Side-chain edits in an antibody Fv designed against BAIAP2L1

The target is brain-specific angiogenesis inhibitor 1-associated protein 2-like protein 1 (BAIAP2L1).

Target sequence: GSHMKKQKVKTIFPHTAGSNKTLLSFAQGDVITLLIPEEKDGWLYGEHDVSKARGWFPSSYTKLLEE

Starting Fv, with heavy chain (HC) and light chain (LC) each numbered sequentially: VH: EVQLVESGGGLVQPGGSLRLSCAASGYTFTDYDINWVRQAPGKGLEWVGWIDPGNGETTYAADFKRRFTFSLDTSKSTAYLQMNSLRAEDTAVYYCAKEDPSESVPGIWLDVWGQGTLVTVSS VL: DIQMTQSPSSLSASVGDRVTITCSASQDIKKFLNWYQQKPGKAPKVLIYFASHLESGVPSRFSGSGSGTDFTLTISSLQPEDFATYYCQQAWDAPYTFGQGTKVEIK

A model of the two together, with the target as the first chain:
Amino acid sequence: GSHMKKQKVKTIFPHTAGSNKTLLSFAQGDVITLLIPEEKDGWLYGEHDVSKARGWFPSSYTKLLEE
Amino acid sequence: EVQLVESGGGLVQPGGSLRLSCAASGYTFTDYDINWVRQAPGKGLEWVGWIDPGNGETTYAADFKRRFTFSLDTSKSTAYLQMNSLRAEDTAVYYCAKEDPSESVPGIWLDVWGQGTLVTVSS
Amino acid sequence: DIQMTQSPSSLSASVGDRVTITCSASQDIKKFLNWYQQKPGKAPKVLIYFASHLESGVPSRFSGSGSGTDFTLTISSLQPEDFATYYCQQAWDAPYTFGQGTKVEIK
């Protein structure tokens, strides 16, 4: 596609977005496809593999998924 | 040009009702939440709540849940604030404001505000 | 609800002074903190978002810093047009509460 190398991360803690709609909610063990190349101040932006929801999340709650 | 214009303010008796309008232009109305913020004369800003024009979801600050209702007319790119059981302490300028949840950084801020419409609740 | 407390409530300063306004949150809000400027009779205008990012068109003399619970808005060299009231707002969790405001007056 137009963007080479879509990186994925696996969540190692759950994250609940609460009422802030820009944040992504997930359970532990979920997979998120990154939609930005690098984190911003410890935050990543991505799309949840199952729900297809998009949002910001703490990079520290995830690990890079090895290919 | 992105623009929000409030209307519908005026003088109303305690216990009365009033509907405010927020007409949006210059952007895709359904893409961004509309927030309502009020400011009593000489006082600070108070967040009332927001409505998502894409799906109709709403959130209200606790003090307003039972008396204030947000609604939409997407065909007119307009949000409404229905205020019921008005009290003297509801006297304020009411603003609508567009959220800007940028994909560049986390967070939400209110990047475009209307000029405000004054609601006066008095006997 | 998250309480936002600004300090000071008002201040007077001379043109050219460095002005610092602080904002404290009652709980950790990470960097989800915005600053607005409001001039008399006008709607508020966003200056800074996500604690430190300057809105387009805002002069570079404005800056923001902080994370967690303590945040600062700085005007490096106060200008006559900076006479206004400044508000912080947390954007971590609804209700998205504002601080009580800081009125800046030019001597």

All structures and changes in binding described here are computed predictions, not measurements.

Candidate 1. It would seem that HC I108V leaves predicted affinity where it was. The isoleucine in CDR-H3 rests against target T22, which the shorter valine hardly reaches. That contact appears to contribute little, and the starting design stays.

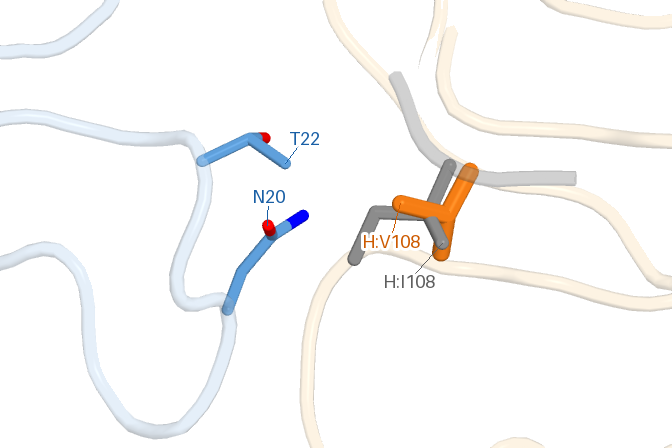
HC I108V beside target N20 and T22, with the old side chain in gray, the new one in orange and target residues in blue. In every panel, a dashed line is a polar contact in that particular model; a bond that most other predictions lack is treated as absent in the text.

Candidate 2. LC F32Y probably leaves the binder holding the target far less tightly in the model. The phenylalanine in CDR-L1 lies against target L23 and W43. With tyrosine, no reliable bound structure emerges, so the new contacts are unknown. The added hydroxyl may lack room or a polar partner on this hydrophobic patch. The edit is dropped.

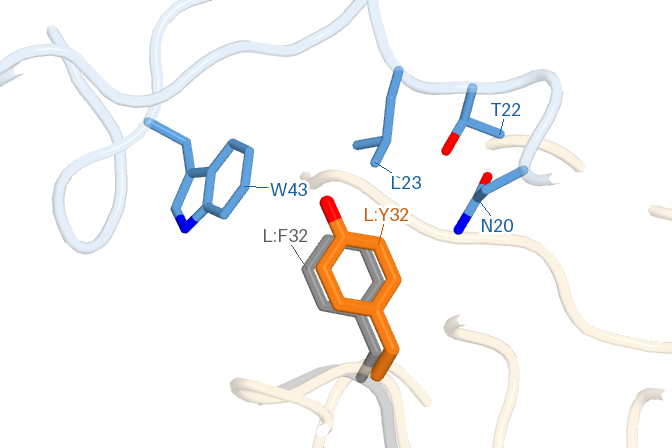
LC F32Y with target N20, T22, L23 and W43.

Candidate 3. HC V105F is predicted to help binding greatly. The valine in CDR-H3 makes a backbone hydrogen bond to target W56, whereas the phenylalanine lies against target K40, whose long aliphatic stem can suit an aromatic face. Elsewhere, HC I108 gains contact with target N20, LC F50 with target W43 and LC W92 with target A17, while LC Y96 loses its hydrogen bond to the target S19 backbone. The benefit may therefore include a closer fit across several loops. This becomes the best design so far.

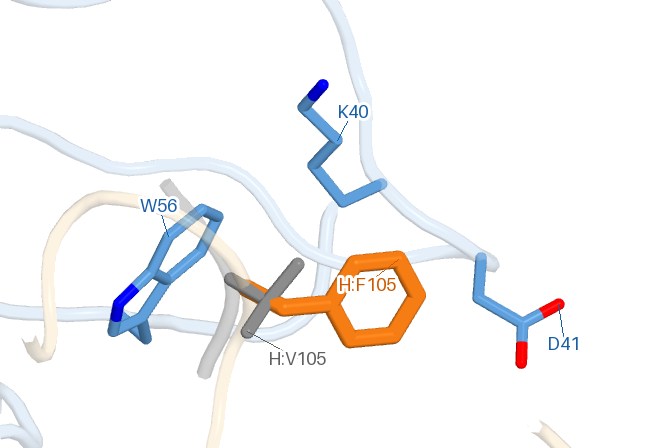
HC V105F with target K40, D41 and W56.

Candidate 4. It would seem that LC A91S leaves computed affinity unchanged. This CDR-L3 residue hydrogen-bonds to target N20 through its backbone, which alanine and serine do equally. The edit is not adopted here.

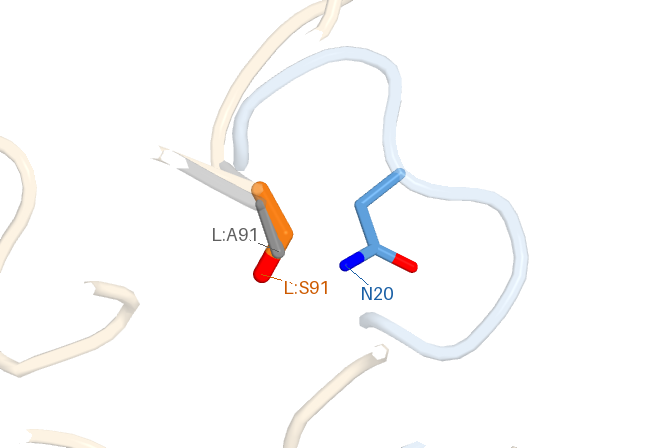
LC A91S with target N20.

Candidate 5. Together, HC I108L + LC S52F probably loosen predicted binding. The leucine keeps the contact with target T22 but gives up target N20. In CDR-L2, the phenylalanine presses against target D41, which the serine only grazes. LC K31 loses its salt bridge to target D41, and LC W92 loses contact with target A17 and G18. A new backbone hydrogen bond from LC W92 to target N20 and added packing of HC D33 on target K21 apparently do not compensate. Neither edit can be singled out, and both are dropped.

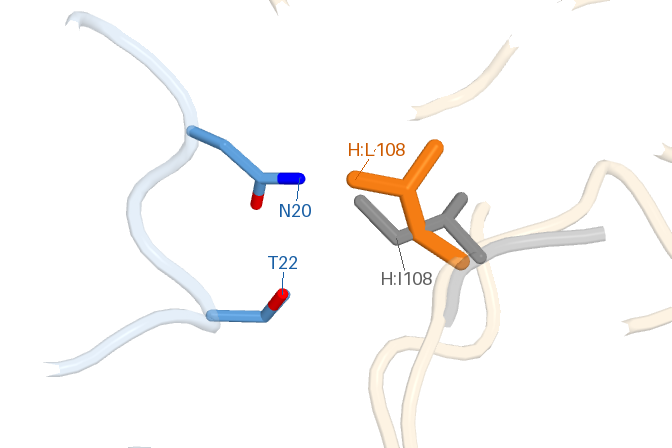
HC I108L with target N20 and T22.

Candidate 6. The prediction for LC K30Y + LC A91S is that the pair helps binding. The lysine in CDR-L1 already leans on target W43. Tyrosine keeps that contact, reaches target H15 and hydrogen-bonds to target Y61, using both its ring and its hydroxyl. LC S91 retains the backbone bond to target N20. Because LC A91S alone is neutral on the same background, the tyrosine is the likely source of the gain. Both edits enter the best design so far.

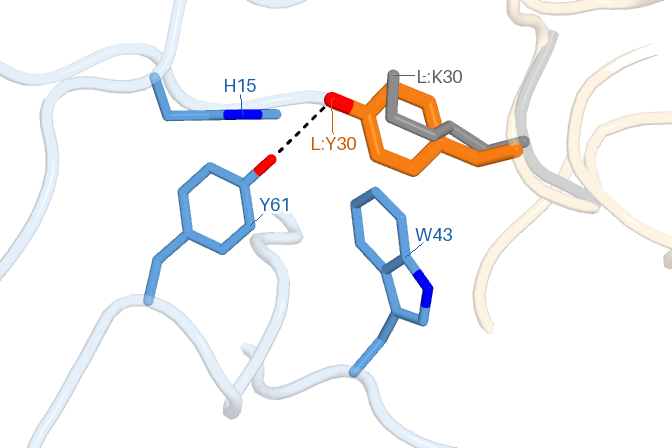
LC K30Y with target H15, W43 and Y61.

Candidate 7. It would seem that LC D93T leaves modelled affinity much as it was. Like the aspartate, threonine at this CDR-L3 position sits against target G18 and hydrogen-bonds to both the backbone and the side chain of target S19. A short polar group appears sufficient, with or without charge. LC H53 loses contact with target D41 at no evident cost, and the edit is not kept.

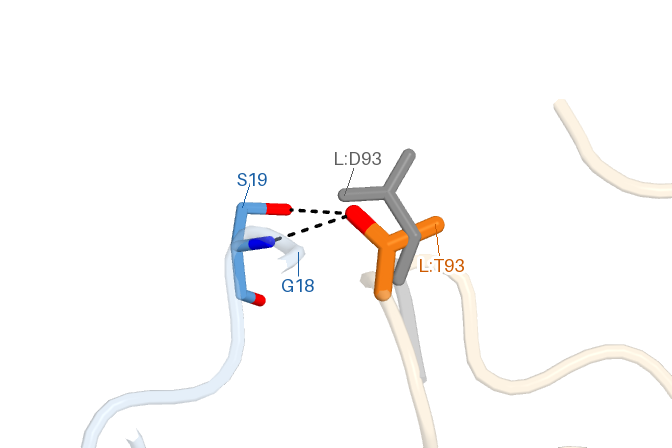
LC D93T with target G18 and S19.

Candidate 8. LC D93K probably makes the binder grip far less tightly, by prediction. The lysine only brushes target G18, S19 and N20, forming none of the aspartate's hydrogen bonds, and LC Y30 loses its bond to target Y61. Since threonine is tolerated, the loss of negative charge is an unlikely explanation. More plausibly, lysine is too long and cannot accept hydrogen bonds from this loop. LC D93 stays.

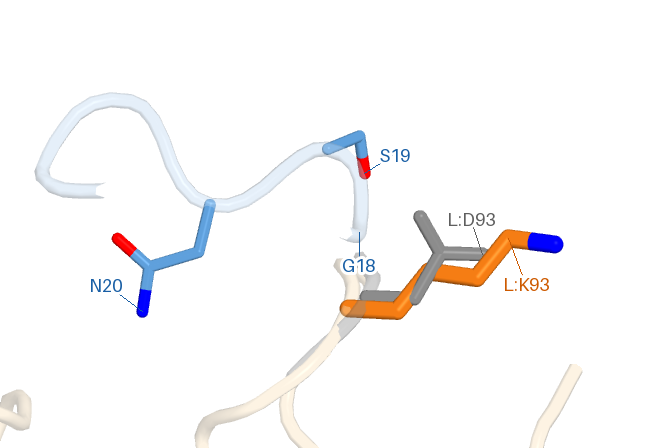
LC D93K with target G18, S19 and N20.

Candidate 9. HC E103F seems not to matter for predicted binding. The glutamate in CDR-H3 rests on target Y45, while the phenylalanine merely skims target I36 and W56. HC S102 also loses a backbone hydrogen bond to target W56. The contacts do not explain why these losses cost so little. The best design so far is unchanged.

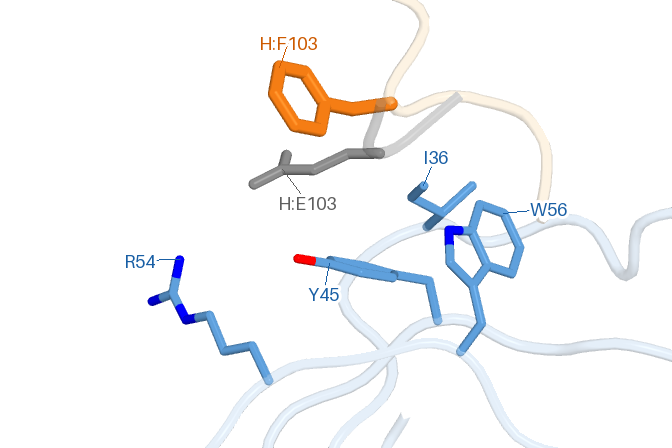
HC E103F with target I36, Y45, R54 and W56.

Candidate 10. It would seem that LC A94G leaves expected affinity at the same level. The hydrogen bond from this CDR-L3 position to target S19 uses the binder's backbone and survives removal of the methyl group. The alanine is retained.

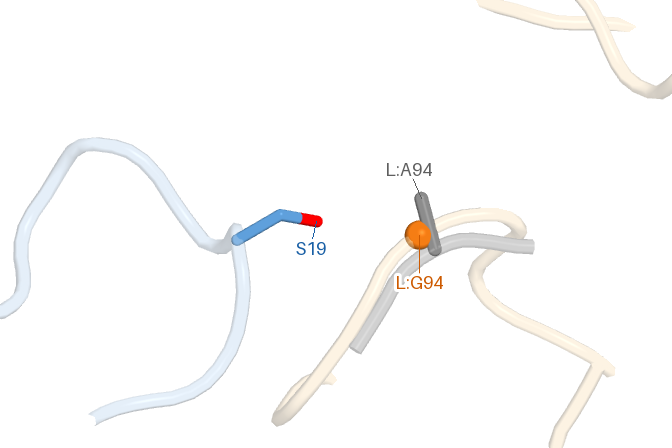
LC A94G with target S19.

Candidate 11. LC Y30L probably leaves modelled binding much weaker. Leucine still meets target W43, but it loses target H15 and has no hydroxyl for target Y61. LC W92 also comes away from target W43. Hydrophobic bulk alone appears a poor substitute for the tyrosine, which stays.

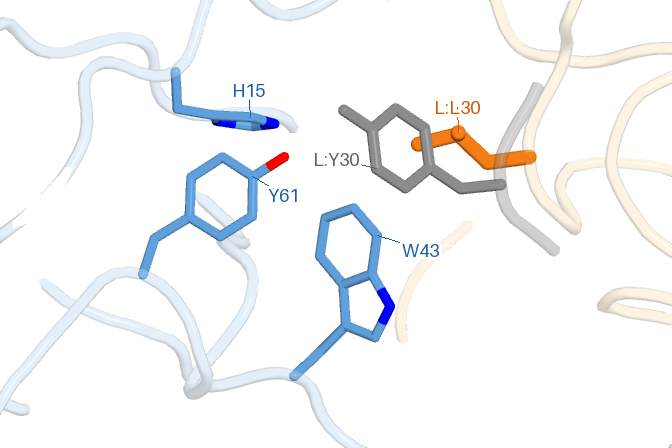
LC Y30L with target H15, W43 and Y61.

Candidate 12. LC A94E is predicted to help binding. The backbone hydrogen bond to target S19 persists, and LC Y96 now settles against target N20. The glutamate makes no new contact itself, so the contacts explain the gain only in part. It may adjust CDR-L3 or offer a longer-range attraction to nearby target K21. This candidate becomes the best design so far.

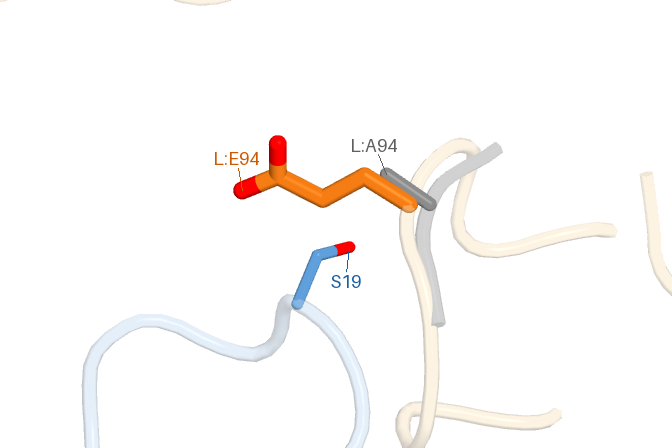
LC A94E with target S19.

Candidate 13. It would seem that HC I108R leaves predicted affinity about the same. Arginine covers target N20, K21 and T22 as the isoleucine does, although it brings a positive charge close to target K21. Its aliphatic stem presumably stands in for the isoleucine, and the like charges carry no clear net penalty. The edit is not kept.

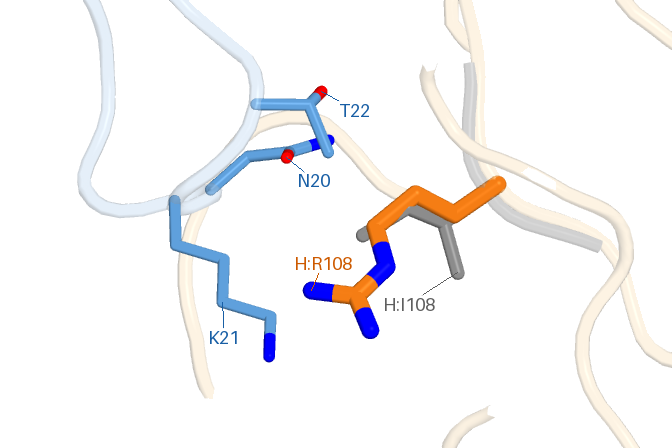
HC I108R with target N20, K21 and T22.

Candidate 14. HC F105L probably leaves the binder far less tightly bound in the model. Where phenylalanine lies along target K40, leucine makes only glancing contact with target K40, D41 and W56. HC E103 loses target Y45, HC P106 loses target K40 and LC H53 loses target D41. Valine also fares poorly here, suggesting that a broad ring seats this part of the interface better than a branched chain. HC F105 stays.

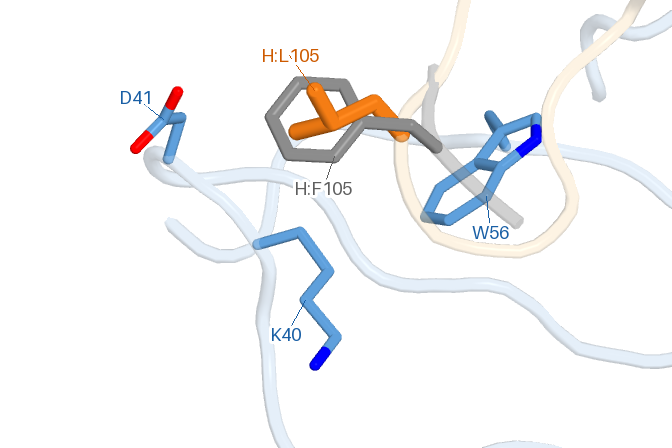
HC F105L with target K40, D41 and W56.

Candidate 15. HC P106G is expected to hurt binding severely. The proline in CDR-H3 nestles against target K40, W43 and W56, whereas glycine scarcely reaches target W56. The hydrogen bond from LC Y30 to target Y61 and the salt bridge from LC K31 to target D41 also disappear. Proline rings stack well on tryptophan and stiffen a loop, and glycine likely forfeits both benefits. The edit is dropped.

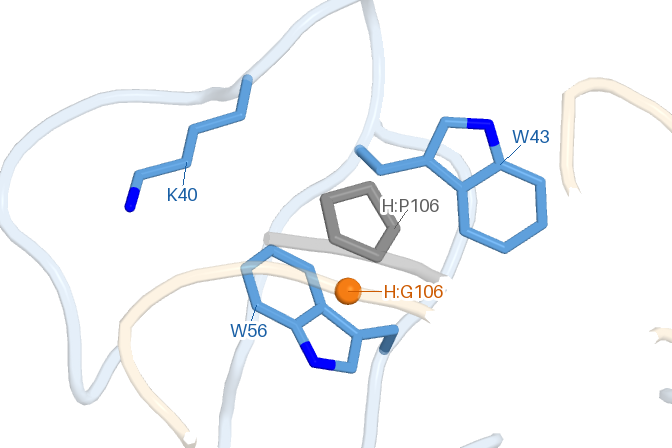
HC P106G with target K40, W43 and W56.

Candidate 16. It would seem that LC Y30S + LC E94L leave computed affinity far lower. Serine is too short to keep the tyrosine's bond to target Y61 and only grazes target W43. The leucine keeps the backbone bond to target S19 and adds packing there, but LC Y96 loses target N20 and HC P106 loses target K40. Each edit removes a residue associated with an earlier gain, so their shares cannot be separated. Neither is kept.

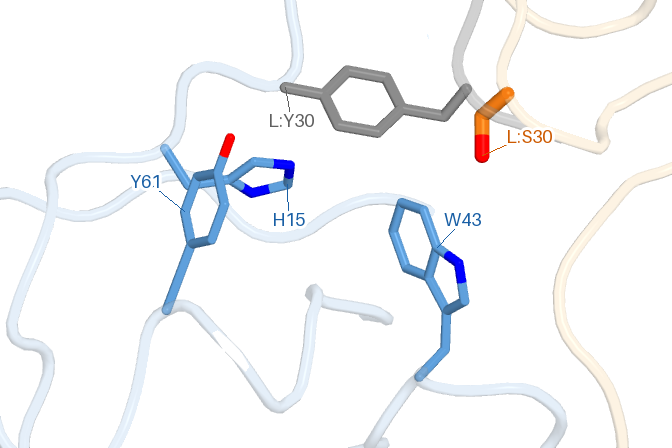
LC Y30S with target H15, W43 and Y61.

Candidate 17. HC F105W + LC Y30I probably weaken predicted binding greatly. Tryptophan preserves the contact with target K40. Isoleucine, however, makes little contact with target W43 and cannot hydrogen-bond to target Y61, and LC H53 loses target D41. The result with LC Y30L makes the loss of tyrosine a plausible cause, but the tryptophan is not tested alone and its effect remains unknown. Both edits are dropped.

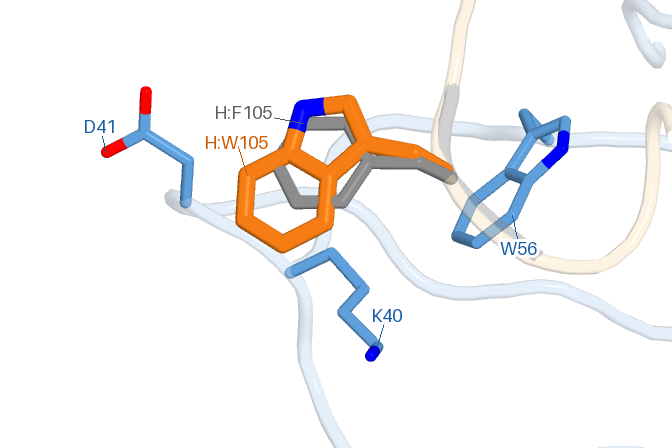
HC F105W with target K40, D41 and W56.

Candidate 18. The prediction for LC F50R is that it hurts binding. The phenylalanine in CDR-L2 lies against target D41 and W43. Arginine forms a salt bridge and a hydrogen bond with target D41, the latter to its backbone, and HC F105 also gains contact with that residue. However, the packing on target W43 goes, as does the salt bridge from LC K31 to target D41. The arginine thus seems to replace an existing charge pair at the price of an aromatic contact, and it is not adopted.

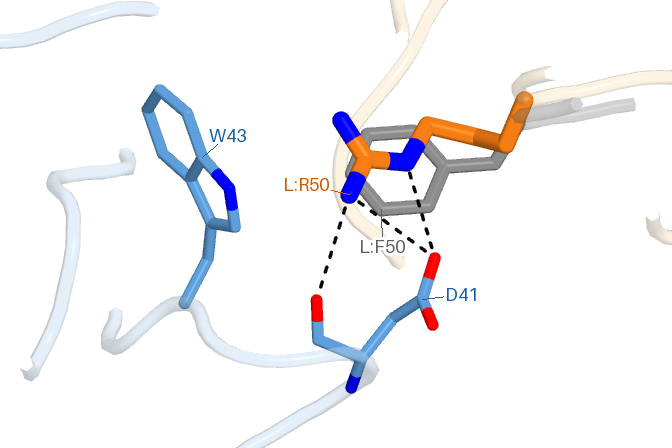
LC F50R with target D41 and W43.

The best design overall is candidate 12, which carries HC V105F + LC K30Y + LC A91S + LC A94E. It is predicted to bind far more tightly than the starting Fv, and its interface is modelled with confidence.

Final Fv: VH: EVQLVESGGGLVQPGGSLRLSCAASGYTFTDYDINWVRQAPGKGLEWVGWIDPGNGETTYAADFKRRFTFSLDTSKSTAYLQMNSLRAEDTAVYYCAKEDPSESFPGIWLDVWGQGTLVTVSS VL: DIQMTQSPSSLSASVGDRVTITCSASQDIYKFLNWYQQKPGKAPKVLIYFASHLESGVPSRFSGSGSGTDFTLTISSLQPEDFATYYCQQSWDEPYTFGQGTKVEIK

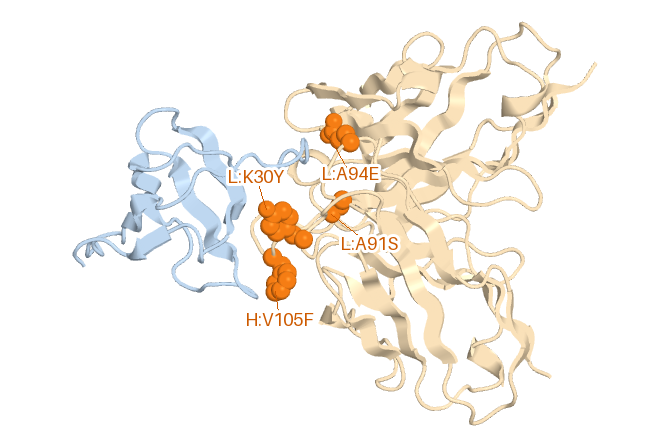
The final complex, with the target in pale blue, the binder in pale orange and side chains that differ from the start as orange spheres.

The predictions favor a binder that surrounds target W43 with rings: LC Y30, F32, F50 and W92, together with HC P106, which also meets target K40 and W56. Tyrosine is preferred at LC 30, where its hydroxyl reaches target Y61, and phenylalanine at HC 105, against target K40. Along the target loop from G18 to N20, CDR-L3 supplies backbone hydrogen bonds, with a short polar side chain favored at LC 93 and glutamate, for less clear reasons, at LC 94. Salt bridges join HC D33 and E99 to target K21, and LC K31 to target D41, although these binder positions are not varied. HC 103, HC 108 and LC 91 tolerate the single edits tried.

The predictions argue against adding a hydroxyl at LC 32, placing lysine at LC 93, replacing the rings at LC 30, HC 105 or HC 106 with smaller aliphatic residues, and trading the aromatic contact at LC 50 for a charge that competes for target D41.